The target is a Gordonibacter response regulator containing a CheY-like receiver domain and an HTH DNA-binding domain.

Target sequence, possibly a single domain: MTPAPDAVDARCCALAETCGLTPRECDVLRLLARGRSRLRIGIELGIADDTVKTHVKHLYRKAGVASKQHLLDRLETMPDSLSA

Starting minibinder: MPEEYRNMTLREFLRRYFALAREDFRDNVRYAASAPSRREARRRLRKYLRNFPRNFRNDVRWPLRDIARRRRAAQ

Folding the sequences together gives this model.
């Protein structure tokens, strides 16, 4: 059995391409998809809280979502394989 | 690591974490309230609340280890 691809990463890539996310917005998306808080995202990416807030705001706007749970629900609709 | 996180005490970390979490909770209540049915509204809210304790635990372990390490180094 070969290891399965990371379904979360595949879904994030699909959403990022569909919505035209910048590389930084995609970085934020991946961390949100793994359940990271905005505070932890700033720590991991080395950016200030206000910068994270701006990226999240733009990410939500581009994805047509209003909350983290809304974003996660939309991610569940994305293909979990790059071959799809 | 950003300098603002290097200087953050445990109290400041928790205060900032929960301040941001309160905003996120409010947004997710609105998302649940916008659902087309009560069943969907409950599903949205239940998913959010079920994930919060796990996400909090995962978020907090790493910064707490780092804060504790820095306190020992400063002694």
């Amino acid at each position: 059995m070969t290891p399965a691809p990371d379904a979360v990463d595949a879904r994030c890539c699909a959403l990022a391409e569909t919505c035209g996310l910048t590389p930084r917005e995609c970085d934020v998306l991946r961390l949100l998809a793994r359940g990271r808080s905005r505070l932890r995202i700033g720590i991991e990416l080395g950016i200030a809280d206000d910068t994270v807030k701006t990226h999240v705001k733009h990410l939500y706007r581009k994805a047509g979502v209003a909350s983290k749970q809304h974003l996660l629900d939309r991610l569940e609709t994305m293909p979990d394989s790059l071959s799809a | 690591m950003p300098e603002e996180y290097r200087n953050m005490t445990l109290r400041e970390f928790l205060r900032r974490y929960f301040a941001l979490a309160r905003e996120d909770f409010r947004d997710n209540v609105r998302y649940a309230a916008s659902a087309p049915s009560r069943r969907e509204a409950r599903r949205r809210l239940r998913k959010y609340l079920r994930n919060f304790p796990r996400n909090f635990r995962n978020d907090v372990r790493w910064p707490l280890r780092d804060i504790a390490r820095r306190r020992r180094a400063a002694q």

All structures and binding changes here are computational predictions, and none has been confirmed by measurement.

If we introduce D24->E, where the binder's first helix only grazes the target's K68, should we expect an improvement? Yes, better binding is predicted, and this mutant becomes the parent, the design that further mutations build on. E24 rests against that lysine, probably because its extra carbon carries the negative charge farther out.

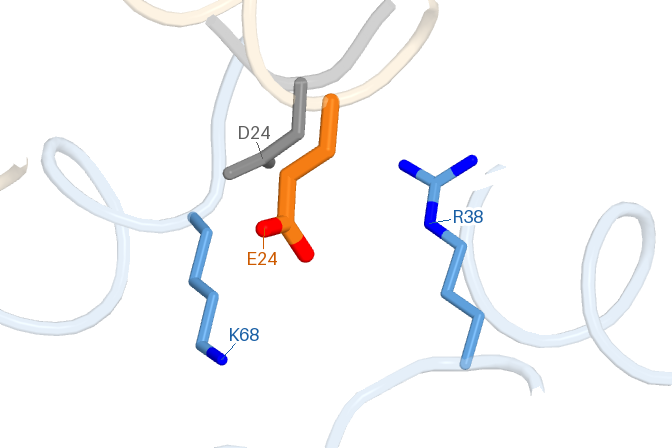
D24->E near the target's R38 and K68, with the old side chain gray, the new one orange and target residues blue. Dashes in these pictures mark polar contacts in a single prediction; the description keeps to bonds found in a majority of the models.

In the binder's second helix, R44 brushes the target's Q69 and D73. Could R44->N weaken the interaction? Yes, it is predicted to, so the parent stays. Asparagine brushes the same pair, and the cost may lie in removing a positive charge near the acidic D73.

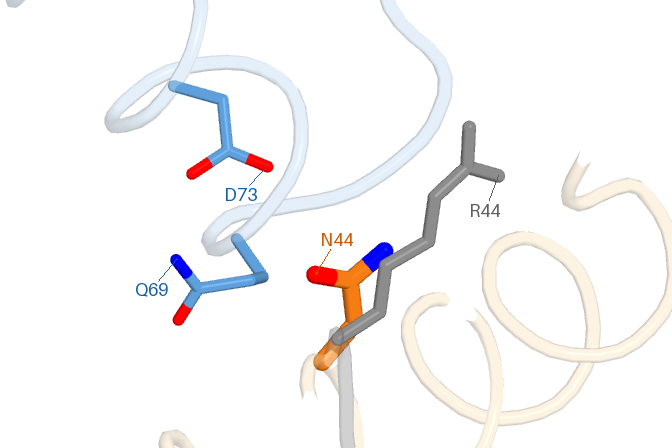
R44->N beside the target's Q69 and D73.

Binder N28 hydrogen-bonds to the target's S67 and Q69 backbone, while binder Y48 leans on Q69. Would N28->D with Y48->T make the complex more or less stable? More stable, by prediction, and both mutations join the parent. D28 keeps those bonds and adds one to the backbone of target K68. T48 hardly reaches Q69, which now bonds to binder N51. A carboxylate suits backbone NH groups, a plausible source of the gain, though neither mutation is tested alone.

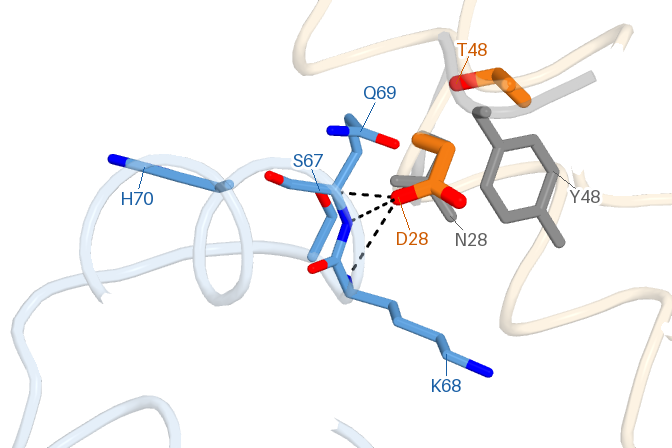
N28->D and Y48->T with the target's S67, K68, Q69 and H70.

Binder Y31 lies across the target's Q69, H70 and D73, hydrogen-bonding to the last. Should we expect Y31->N to help? No, expect a decline. N31 bonds to target S67 instead, which apparently cannot make up for the ring's broad contact.

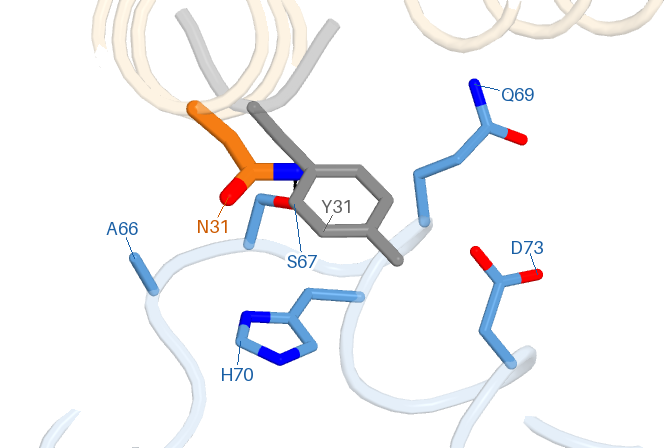
Y31->N among the target's S67, Q69, H70 and D73.

Could E23->Q, at a binder glutamate that forms a salt bridge with target K53, weaken the interaction? Unlikely: predicted binding stays similar, and the parent keeps E23. Glutamine only skims the target's R38 and K53, suggesting that the bridge adds little.

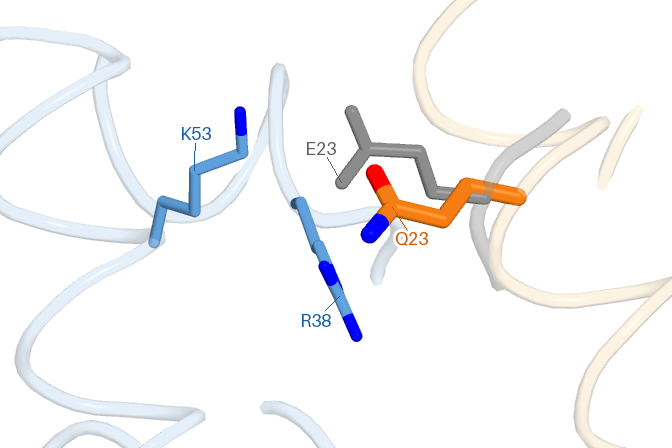
E23->Q near the target's R38 and K53.

Would the complex be more or less stable with E23->M, replacing that same bridging glutamate, plus R43->K, at a binder position with no lasting target contact? About equally stable in the model, so neither is kept. M23 just reaches target K53 and K43 finds no partner. Again the bridge looks dispensable.

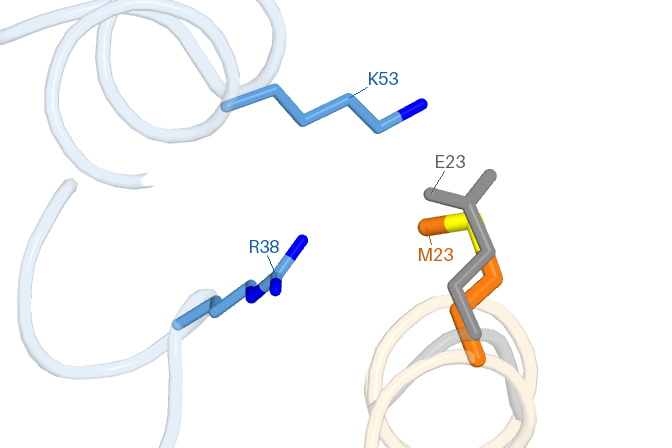
E23->M near the target's R38 and K53.

In the parent, L20 sits against the target's R38, L39, D49 and K53, while E24 touches target R38 and pairs with K68. Should L20->D with E24->W improve the binder? No, expect no meaningful change. D20 forms a salt bridge with R38, and W24 spreads over the target's L32, S37, R38 and K68. The bridges to K68 and K53 disappear, so gains and losses may cancel. The parent stays.

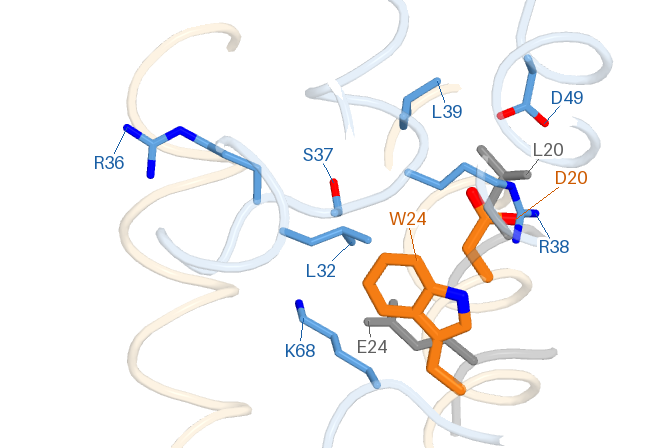
L20->D and E24->W with target residues including L32, S37, R38 and K68.

Binder D27 rests on target S67. Could D27->W weaken the interaction? Probably not, as computed binding is much the same. Tryptophan meets the same serine and gains no partner for all its bulk, so D27 remains.

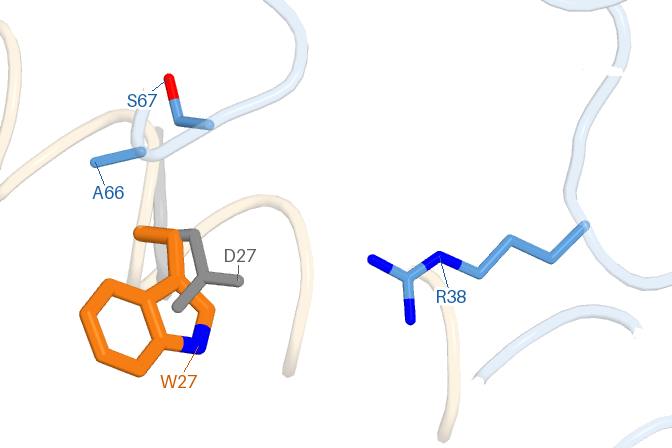
D27->W beside the target's R38, A66 and S67.

If D27->H went in at that S67 contact instead, would stability rise or fall? Neither, the prediction says, and the parent is unchanged. Histidine also lies against the target's serine, a contact that seems indifferent to the side chain making it.

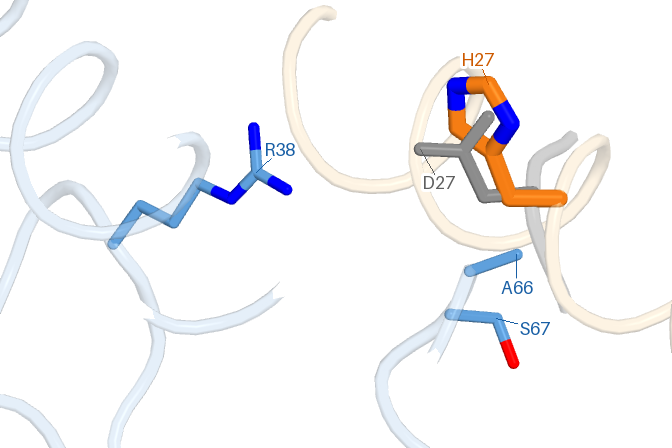
D27->H beside the target's R38, A66 and S67.

If Y31->T replaces the binder ring covering the target's Q69, H70 and D73, should we expect a gain? No, weaker binding is expected. T31 touches target S67 and H70, while binder R44 picks up Q69 and D73. Like asparagine, threonine is probably too short to do the tyrosine's job.

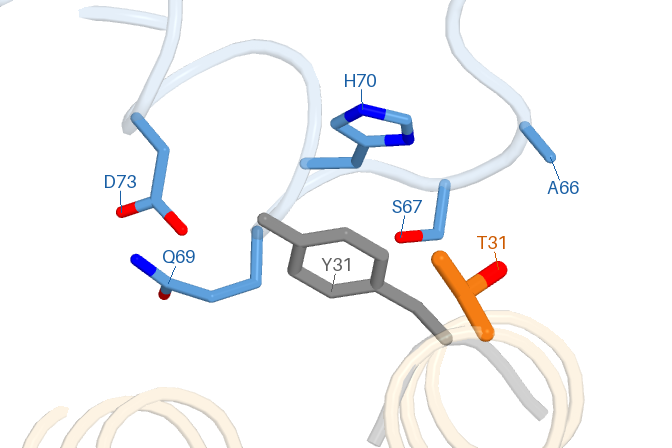
Y31->T among the target's S67, Q69, H70 and D73.

Binder N51 hydrogen-bonds to target Q69. Could N51->E loosen the complex? Unlikely: it is predicted to hold about as well, and N51 stays. E51 makes only glancing contact with target Q69 and L72, while binder D59 gains a salt bridge to target R40. The lost bond may be minor, or offset.

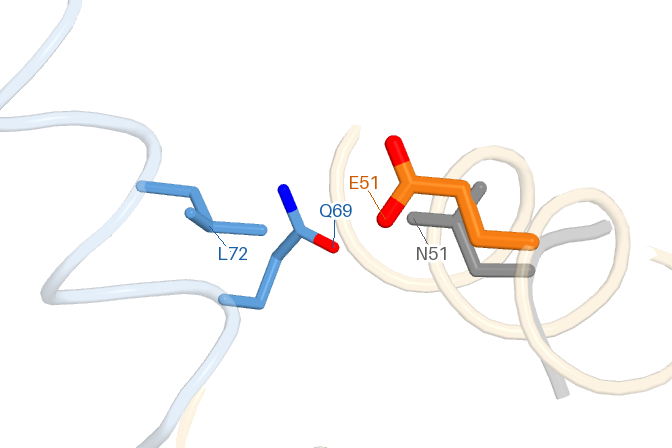
N51->E near the target's Q69 and L72.

Would R43->K alone, where the binder has no steady hold on the target, make the complex more or less stable? Modelled stability is about equal, and the mutation is left behind. Lysine keeps the charge and likewise stays unengaged, which likely explains the tie.

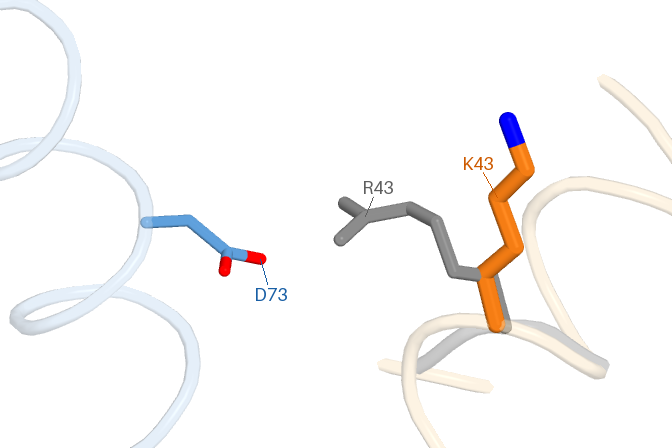
R43->K with the target's D73.

Should we expect an improvement from L20->N, replacing the binder leucine that lies among the target's R38, L39, D49 and K53? Yes, improvement is expected, and this is the new parent. N20 hydrogen-bonds to R38, and binder P2 settles against the target's G46, I47 and A48. A polar side chain plausibly suits this highly charged patch better than leucine does.

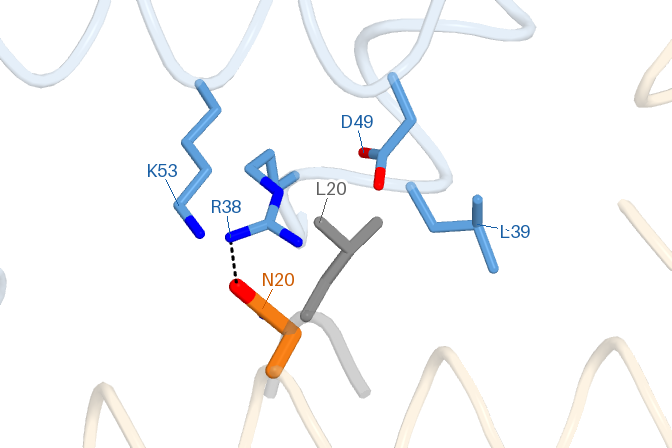
L20->N among the target's R38, L39, D49 and K53.

Binder F13 contacts target L39, and binder N55 contacts target G35. Could F13->L with N55->K weaken the interaction? Yes, that is the prediction. L13 still reaches L39, but K55 has no stable partner, and binder N58 loses its backbone bond to target R40. Either mutation could be responsible, and neither is kept.

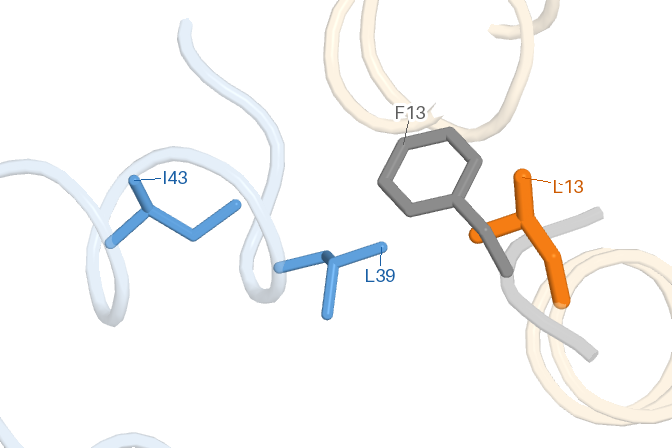
F13->L beside the target's L39 and I43.

Would the complex be more or less stable with D27->E, next to target S67, and Y31->W, at the ring over target Q69, H70 and D73? Less stable, as modelled. E27 gains a salt bridge to target R38, while binder N20 loses its hold there. W31 covers the same three residues but bonds to H70 instead of D73. Either trade might be the cost.

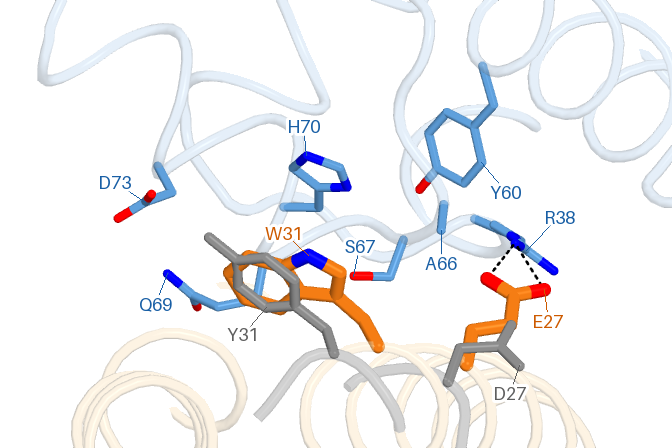
D27->E and Y31->W with target residues including R38, S67, H70 and D73.

Suppose we pair Y31->W with N20->E, changing the binder residues that hydrogen-bond to target D73 and R38, respectively. Should binding improve? No, expect a decline. E20 forms a salt bridge with R38 and bonds to the target's backbone at R38 and L39, but sits near the like charge of target D49. W31 again bonds to H70. Both W31 mutants fare worse, which casts suspicion on tryptophan without isolating it.

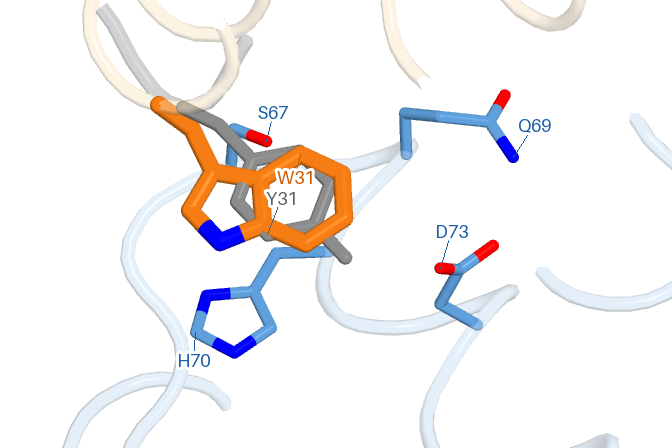
Y31->W among the target's S67, Q69, H70 and D73.

In the binder's opening loop, E4 touches target A48 and bonds to the backbone of target D49. Could E4->Y weaken the interaction? Yes, predicted binding drops, so E4 stays. Y4 still contacts both, but the backbone bond gives way to one with D49's side chain, and binder P2 slips off target I47 and A48. The ring may unseat the loop.

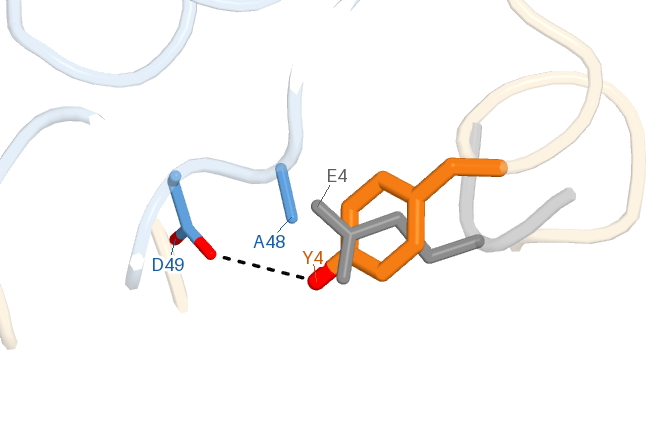
E4->Y beside the target's A48 and D49.

Binder P63, within the second helix, presses on the target's R40 and I43. Would P63->A leave the complex more or less stable? Far more stable, by prediction, and the mutation is kept. A63 itself has no consistent target contact, but binder Y5, M8 and N20 gain contacts with target A48, L39 and D49, respectively. Proline disrupts helical hydrogen bonding, so removing it may let the whole binder seat better.

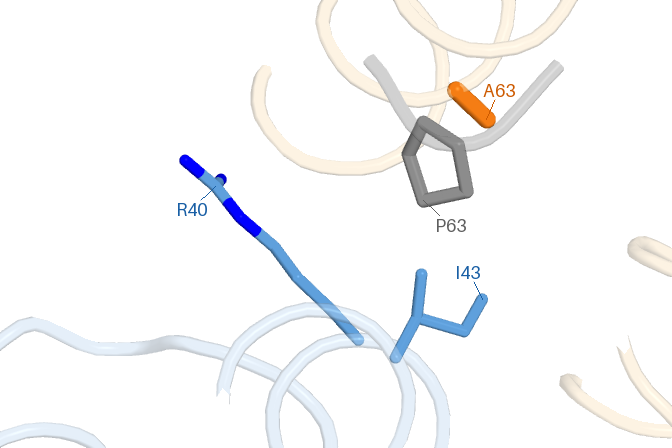
P63->A near the target's R40 and I43.

That mutant is the best design overall. It carries L20->N, D24->E, N28->D, Y48->T and P63->A, and is predicted to bind far better than the start, with a confidently modelled interface.

Final sequence: MPEEYRNMTLREFLRRYFANAREEFRDDVRYAASAPSRREARRRLRKTLRNFPRNFRNDVRWALRDIARRRRAAQ

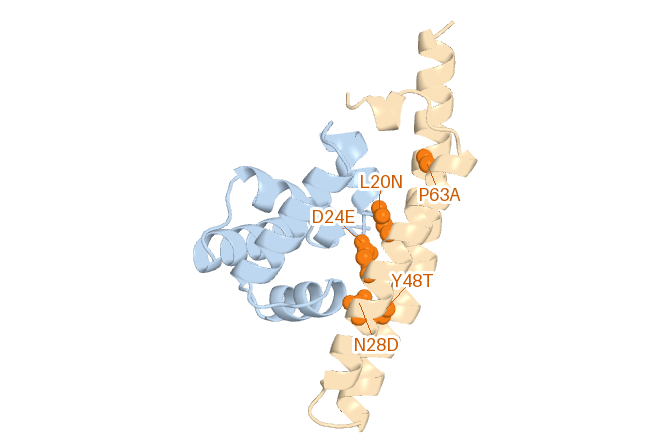
The final complex, with the target pale blue, the binder pale orange and side chains that differ from the start as orange spheres.

Along the target's S67 to D73 stretch, the predictions favor a binder with tyrosine at 31, bonded to D73, and aspartate at 28 facing the backbone, the latter tested only alongside T48. Near target R38 they favor a neutral, polar asparagine at binder position 20. Glutamate beats aspartate at 24, although its contact does not persist in the final model. Binder Y5, M8, F13 and W62 supply hydrophobic cover around target L39 and I43, while binder R16, K47 and D59 form salt bridges with target D49, D73 and R40, respectively.

Binder positions 23, 27, 43 and 51 look tolerant. The predictions argue against short side chains at 31, probably tryptophan there too, and against trading R44 for asparagine or E4 for tyrosine. Above all, they favor helix-friendly alanine over proline at 63, even though the proline is the one that touches the target.